# Side-chain changes in a nanobody designed against DsrE

The target is the sulfur reduction protein DsrE from Candidatus Acidulodesulfobacterales.

Target sequence: MKLAILITTDKYKGHVENIIGSAKHLGYEIKCFIMDDGVNLLNDKNFVGKLKEAGSDVSLCEYSCSIRSIHEKVEGFLYASQYENASIINALTNEDRLLVF

Starting nanobody, numbered sequentially along the chain: QVQLVESGGGLVQAGGSLRLSCAASGRTISDNLIGWFRQAPGKEREIVGAINVRSGATYYADSVRGRVTISRDYAQNTVYLQMNSLKPEDTAVYYCAANDRGWTKGLIDPERYDYWGQGTQVTVSS

Modelled complex:
């Protein structure tokens, strides 16, 4: 089963971290897309580390980073346009789940 | 099942450029993550970069950032690796690889990728 997580704000860091940990324990394959104010979490090394530890497939909105002056590239994350959401949604089946923060 | 064939390798002088192609057959790769990897003699296979073919999202390793570009051609079912300002340390066998639909590993991990080409040699002389 797949879990897609859309992260649009930086205000729910702890909830996102807990969900990722629980989903990994339950055997979910996890994809995160980070956009808007959510990209501020890329400055949090603990948060980034937890995404990598979970084996999470992570992409993020390059434009959101640019307008927030987040220029340092994160190893192993895909830098995407607004069309990445369509790619993620297209990969989901009825047995998969999408969460939005 | 998808088959991947790399081409475009060869001998080039330092500072030169090459464009590698990864031609896919058997199935369209429009829903695939495509990774470019390289392996120098005696070293482990390492990522060069990746592209999500559908979205155009890319990743480039720090060792090549600014010198390589990955692009795609839907009509030809092909992904390209353009390499510029080549250095002797870029000498390696270059592989393309495709992830079918799994999210079980990070994109830099070779185990993420289900299908691999046979590789094409790139040699950069000083």
């Amino acid at each position: 089963m797949k879990l897609a997580i859309l992260i649009t704000t930086d205000k729910y860091k702890g909830h996102v971290e807990n969900i990722i940990g629980s989903a990994k324990h339950l055997g979910y394959e996890i994809k995160c897309f980070i956009m808007d104010d959510g990209v501020n979490l890329l400055n949090d090394k603990n948060f980034v580390g937890k995404l990598k530890e979970a084996g999470s497939d992570v992409s993020l909105c390059e434009y959101s980073c640019s307008i927030r002056s987040i220029h340092e590239k994160v190893e192993g994350f895909l830098y995407a346009s607004q069309y990445e959401n369509a790619s993620i949604i297209n990969a989901l089946t009825n047995e998969d789940r999408l969460l939005v923060f | 099942q998808v088959q991947l064939v790399e081409s475009g390798g060869g001998l080039v002088q330092a500072g030169g450029s090459l464009r590698l192609s990864c031609a896919a057959s058997g199935r369209t790769i429009s829903d695939n993550l495509i990774g470019w990897f390289r392996q120098a003699p005696g070293k482990e296979r390492e990522i060069v970069g990746a592209i999500n073919v559908r979205s155009g999202a890319t990743y480039y390793a720090d060792s090549v950032r600014g010198r390589v570009t990955i692009s795609r051609d839907y009509a030809q079912n092909t992904v390209y690796l353009q390499m510029n300002s080549l250095k002797p340390e870029d000498t390696a066998v270059y592989y393309c690889a495709a992830n079918d639909r799994g999210w079980t590993k990070g994109l830099i991990d070779p185990e993420r990728y289900d299908y691999w080409g046979q590789g094409t040699q790139v040699t950069v002389s000083s």

All structures and changes in binding described here are computational predictions, not measurements.

## Asn52Tyr

The CDR2 change Asn52Tyr is predicted to bind better than the starting nanobody. Asn52 only grazes target Glu84 and Ser87, whereas tyrosine hydrogen-bonds to Lys31 and Asp57 and lies against Leu78 and Ile88. A ring with a polar tip plausibly suits this mixed charged and nonpolar surface, outweighing losses that include the hydrogen bond from binder Ser55 to target Glu84. This mutant becomes the parent sequence.

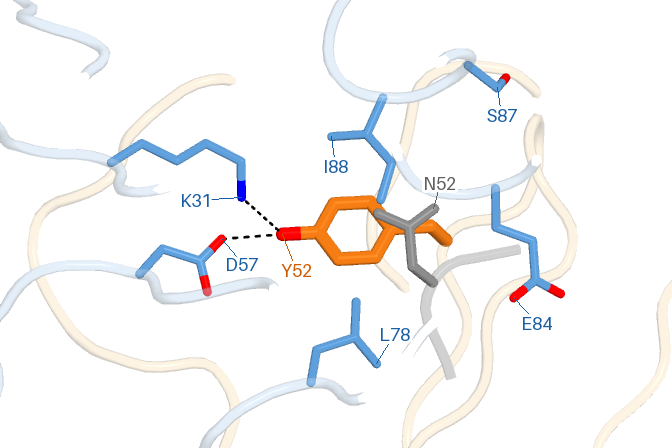
Asn52Tyr near target Lys31, Asp57, Leu78 and Ile88, with the old side chain in gray, the new one in orange and target residues in blue. Here and below, any dashes link polar atoms that lie close in one sampled model; the text follows the consensus of the predictions, so the two can differ.

## Arg54Tyr and Thr58Pro

With Arg54Tyr and Thr58Pro in CDR2, the nanobody is predicted to bind worse than the parent sequence. Tyr54 rests on target Tyr83 and Ser87, where arginine only brushed Ser87, and binder Ser55 regains its hydrogen bond. Position 58 stays marginally in touch with target Leu78. These contacts do not explain the decline, although proline may strain the backbone. Neither change is kept.

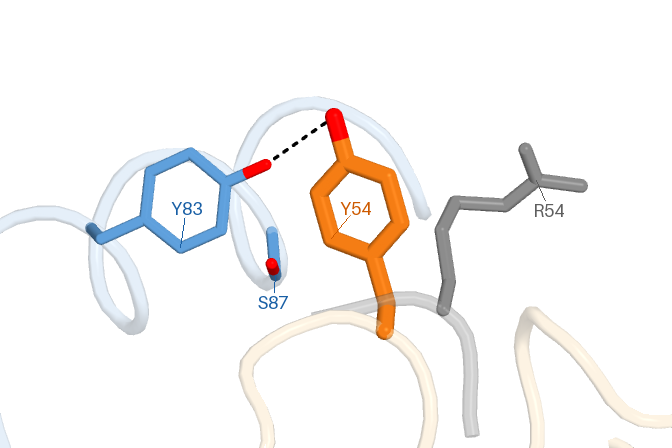
Arg54Tyr beside target Tyr83 and Ser87.

## Ala57Ser and Tyr59Thr

Combining Ala57Ser and Tyr59Thr in CDR2 gives a mutant predicted to bind much worse, with no reliable placement on the target. In the parent sequence, Ala57 contacts target Glu84, while Tyr59 lies against Gly76 and hydrogen-bonds to its backbone. Threonine is probably too short to do the same, but the serine may also contribute. Both changes are dropped.

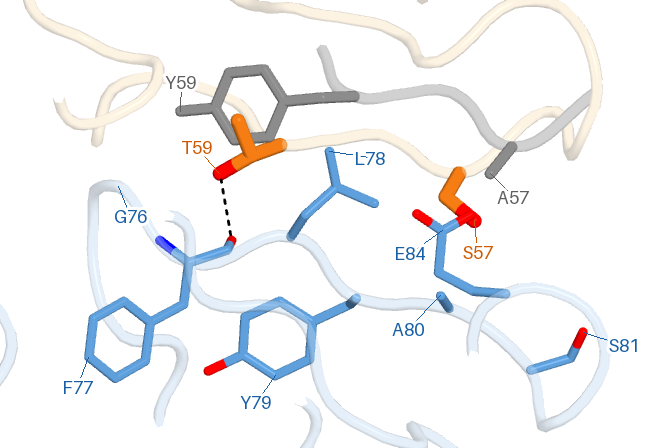
Tyr59Thr and Ala57Ser with target Gly76, Leu78, Ala80 and Glu84.

## Ser55Pro and Tyr59Trp

The CDR2 mutant carrying Ser55Pro and Tyr59Trp is predicted to bind far worse, and its binding mode is uncertain. Proline restricts the loop where Ser55 meets target Glu84. Tryptophan remains aromatic but lacks the tyrosine hydroxyl, a likely partner for the target Gly76 backbone. Either could be responsible, and the parent sequence stands.

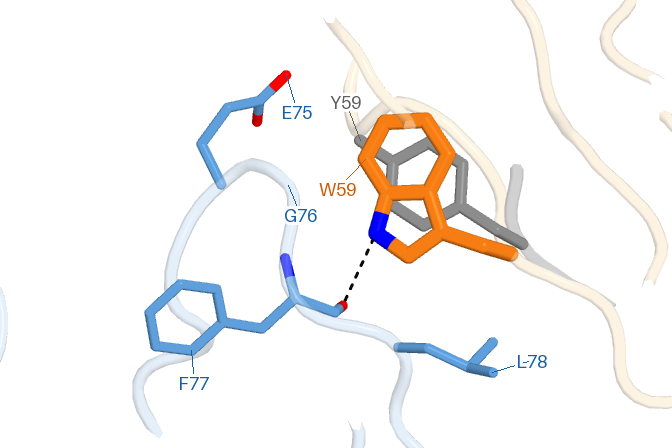
Tyr59Trp beside target Glu75, Gly76, Phe77 and Leu78.

## Tyr52Pro and Gly56Asp

Together, Tyr52Pro and Gly56Asp in CDR2 are predicted to bind better. Pro52 gives up the tyrosine's hydrogen bonds and keeps only target Leu78. Asp56 skims target Ser81, much as glycine skimmed Glu84. The gains lie nearby: binder Arg54 forms a backbone hydrogen bond with target Ser87, Ser55 bonds to Glu84 again, and Ala57 recovers its contact with Ala80. The pair may seat the loop more favorably, though neither change can be credited alone. Both enter the parent sequence.

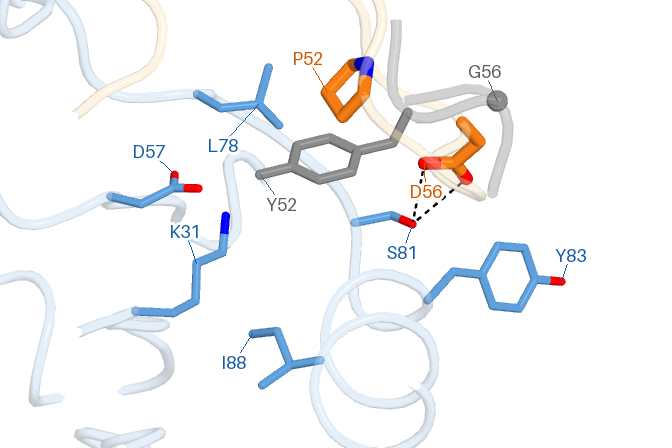
Tyr52Pro and Gly56Asp with target Lys31, Asp57, Leu78, Ser81 and Ile88.

## Trp103Thr

Trp103Thr, in CDR3, is predicted to bind much worse and yields no dependable complex. Trp103 spreads over target Lys2, Ala4, Glu29, Lys31, Ile88 and Leu92, and makes a backbone hydrogen bond with Glu29. Its broad ring can cover both nonpolar residues and the aliphatic stems of charged ones, which a small threonine presumably cannot. Tryptophan is retained.

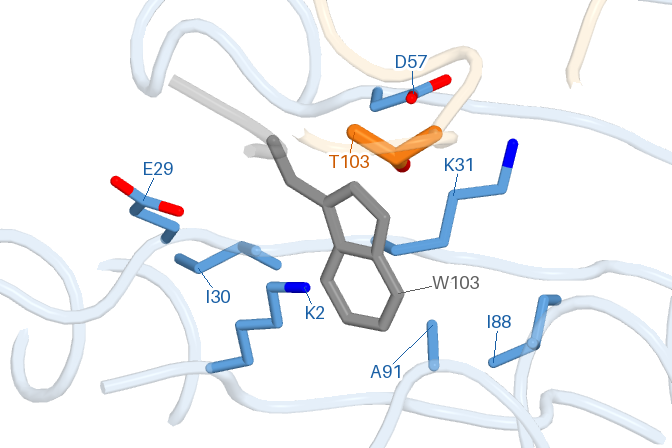
Trp103Thr laid onto the parent pose, with target Lys2, Glu29, Lys31 and Ile88.

## Asp56Phe and Tyr59Met

The CDR2 changes Asp56Phe and Tyr59Met leave the nanobody predicted to bind far worse, without a well-defined pose. Asp56 has little contact to lose, although phenylalanine could crowd the loop near target Ser81. Methionine removes the ring that now meets target Gly76 and Phe77, and it cannot donate a hydrogen bond to the Gly76 backbone. The mutant is set aside.

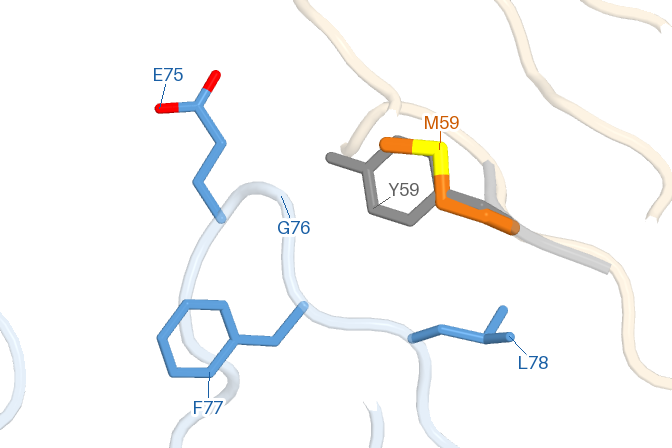
Tyr59Met laid onto the parent pose, with target Glu75, Gly76, Phe77 and Leu78.

## Arg54Trp and Tyr59Asp

A mutant with Arg54Trp and Tyr59Asp in CDR2 is predicted to bind much worse, and cannot be positioned with confidence. The bond between binder Arg54 and target Ser87 involves backbone, so it may not require arginine. Asp59 loses the aromatic contact with the target loop and could bring a negative charge near its Glu75. The effects are not separable, and neither change is carried forward.

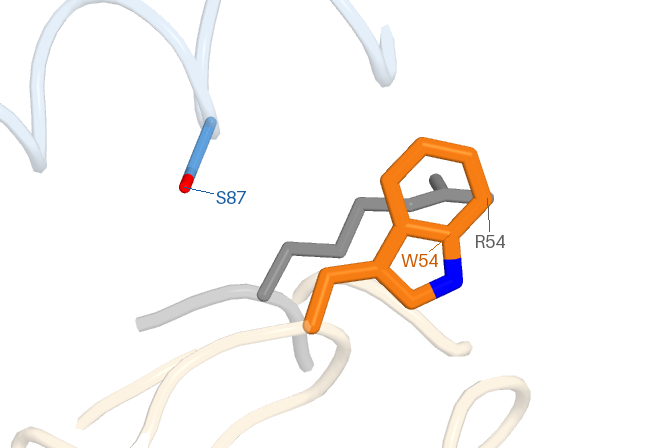
Arg54Trp laid onto the parent pose, beside target Ser87.

## Gly106Leu and Ile108Asn

The CDR3 pair Gly106Leu and Ile108Asn is predicted to bind better. Gly106 hardly reaches target Gly55, Ser56 and Asp57, whereas leucine nestles against Lys52, Val58, Gly76 and Phe77, apparently filling a largely nonpolar site. Asn108 keeps the isoleucine's contact with target Gly76 but not that with Glu75. The improvement comes despite binder Asp56 now sitting near the like-charged target Glu84. This mutant is the new parent sequence.

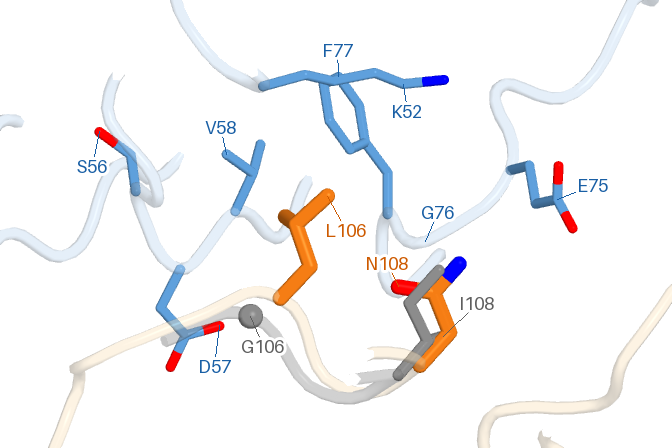
Gly106Leu and Ile108Asn with target Lys52, Val58, Glu75, Gly76 and Phe77.

## Trp103Met and Leu107Phe

With Trp103Met and Leu107Phe in CDR3, the design is predicted to bind far worse, and no trustworthy pose emerges. Methionine is hydrophobic but narrow, and probably cannot span the target surface from Lys2 to Ile88 as tryptophan does. Phenylalanine may also be too large where Leu107 meets target Leu78. The parent sequence is unchanged.

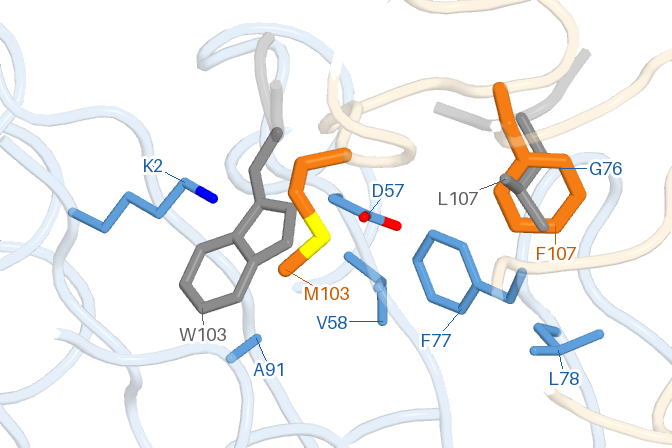
Trp103Met and Leu107Phe laid onto the parent pose, with target Lys2, Phe77, Leu78 and Ala91.

## Lys105Thr and Asn108Tyr

Introducing Lys105Thr and Asn108Tyr into CDR3 gives a mutant predicted to bind much worse, with an unresolved binding mode. Lys105 only brushes target Gly55, Ser56 and Asp57, but a β-branched threonine could alter the loop beside binder Leu106. Tyrosine may be too bulky where Asn108 meets target Gly76. Both changes are discarded.

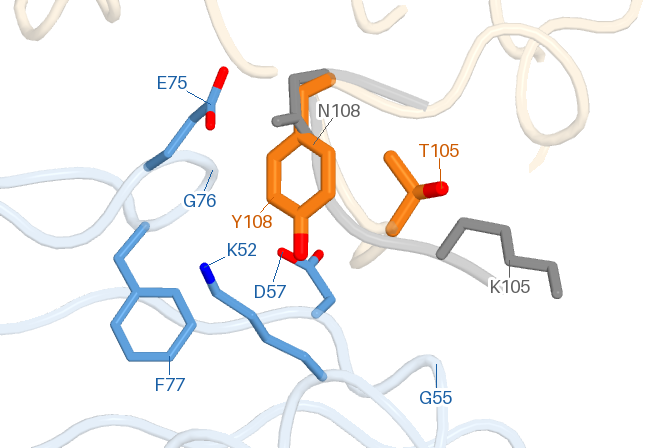
Lys105Thr and Asn108Tyr laid onto the parent pose, with target Gly55, Asp57, Glu75 and Gly76.

## Ser55Asn and Asn108Asp

Ser55Asn in CDR2 with Asn108Asp in CDR3 is predicted to bind far worse, leaving the complex poorly defined. The longer asparagine may not reproduce the serine's hydrogen bond to target Glu84. Aspartate preserves the size of Asn108 against target Gly76 but adds a charge that neighboring Glu75 could repel. Neither change is adopted.

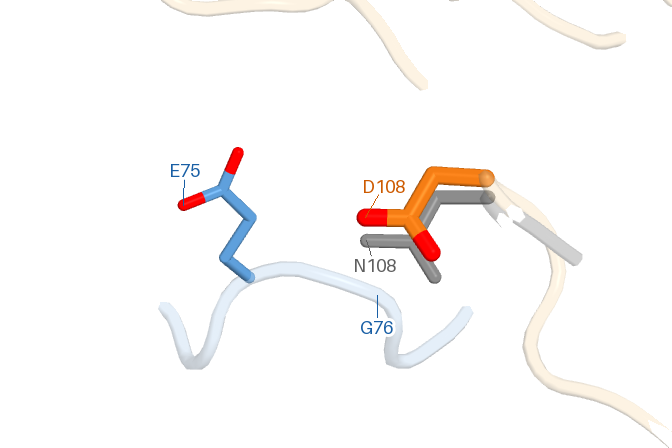
Asn108Asp beside target Glu75 and Gly76.

## Arg101Tyr

The CDR3 mutant Arg101Tyr is predicted to bind worse. Tyrosine preserves the backbone hydrogen bond with target Lys2 and adds a contact with Ala91. However, a positive charge is lost, and binder Asp62 comes close to target Glu75. Less favorable electrostatics may offset the added contact, though the cause is unclear. Arginine stays.

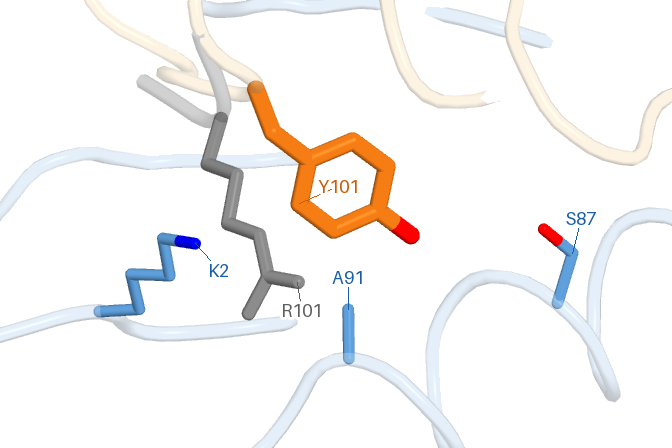
Arg101Tyr with target Lys2, Ser87 and Ala91.

## Arg54Leu and Tyr59Asp

Pairing Arg54Leu with Tyr59Asp in CDR2 produces a nanobody predicted to bind much worse, with no convincing placement. Leucine replaces the arginine at target Ser87, and aspartate again removes the ring from Gly76 and Phe77. The same outcome with different residues at position 54 casts suspicion on Asp59, although both mutants also lack Arg54. The parent sequence is kept.

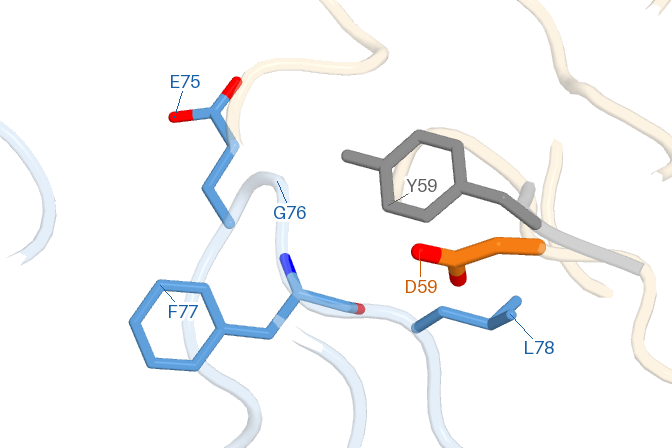
Tyr59Asp laid onto the parent pose, with target Glu75, Gly76, Phe77 and Leu78.

## Leu106Val

Leu106Val, in CDR3, is predicted to bind far worse. Valine retains target Gly76 but loses Lys52, Val58 and Phe77, suggesting that this site needs reach as well as hydrophobicity. Binder Lys105 gains a backbone hydrogen bond with target Gly55, but Arg101 loses its bond to Lys2, and Asp62 approaches the like-charged Glu75. Leucine is retained.

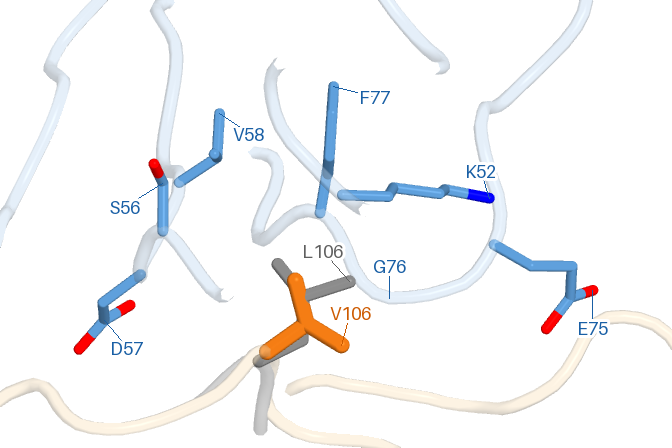
Leu106Val with target Lys52, Val58, Gly76 and Phe77.

## Asn108Leu

The single CDR3 change Asn108Leu is predicted to bind much worse. Leucine adds target Glu75 to the existing Gly76 contact, while binder Leu106 loses touch with target Val58. A larger, nonpolar residue here may keep Leu106 from seating fully, which suggests that Asn108 is more than a bystander. The change is not kept.

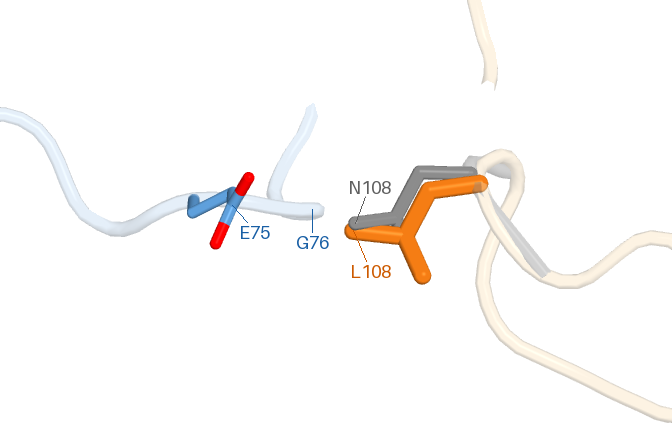
Asn108Leu beside target Glu75 and Gly76.

## Lys105Gly and Leu106Gly

With Lys105Gly and Leu106Gly, the CDR3 mutant is predicted to bind far worse and has no reliable pose. Lys105 makes little direct contact, but removing Leu106 vacates the site formed by target Lys52, Val58, Gly76 and Phe77. Adjacent glycines may also loosen the loop. Both changes are dropped.

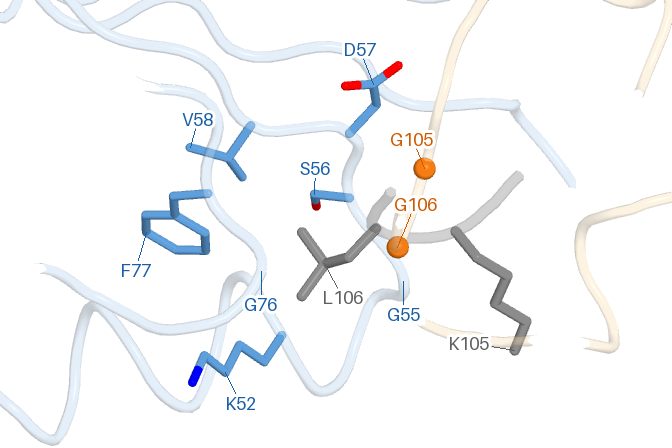
Leu106Gly and Lys105Gly with target Lys52, Gly55, Val58, Gly76 and Phe77.

## Final design

The best design carries Asn52Pro, Gly56Asp, Gly106Leu and Ile108Asn. It is predicted to bind much better than the starting nanobody, through a confidently modelled interface.

Final sequence: QVQLVESGGGLVQAGGSLRLSCAASGRTISDNLIGWFRQAPGKEREIVGAIPVRSDATYYADSVRGRVTISRDYAQNTVYLQMNSLKPEDTAVYYCAANDRGWTKLLNDPERYDYWGQGTQVTVSS

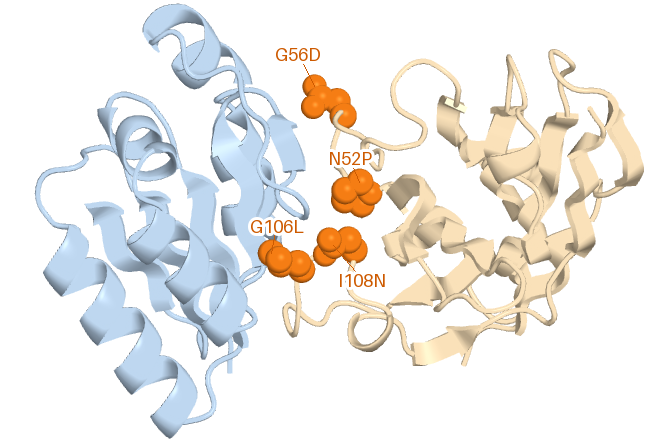
The final complex, with the target in pale blue, the binder in pale orange and side chains that differ from the start as orange spheres.

## What the predictions favor against DsrE

In CDR3, the predictions favor a broad aromatic residue, Trp103, over the target's strand residues Lys2, Ala4 and Glu29 to Lys31, extending to Ile88 and Leu92. They also favor an aliphatic side chain long enough to reach target Val58 and Phe77, as Leu106 does, with a small, neutral, polar Asn108 nearby. Arginine is preferred to tyrosine at binder position 101. Arg112 forms a salt bridge with target Asp57, though its contribution is untested.

In CDR2, Tyr59 offers both a ring and a hydrogen bond to the target loop at Gly76. Every mutant replacing it is predicted to bind much worse, although each carries a second change. Pro52 with Asp56 is favored as a pair, apparently letting binder Arg54 and Ser55 bond to the target helix at Ser87 and Glu84. Binder Pro52, Ala57 and Leu107 provide nonpolar cover for target Leu78.

The predictions argue against shrinking Trp103 or Leu106, replacing Tyr59 or enlarging Asn108, and more tentatively against adding negative charge near target Glu75. An extra contact does not by itself improve predicted binding, particularly when it disturbs one of these anchors.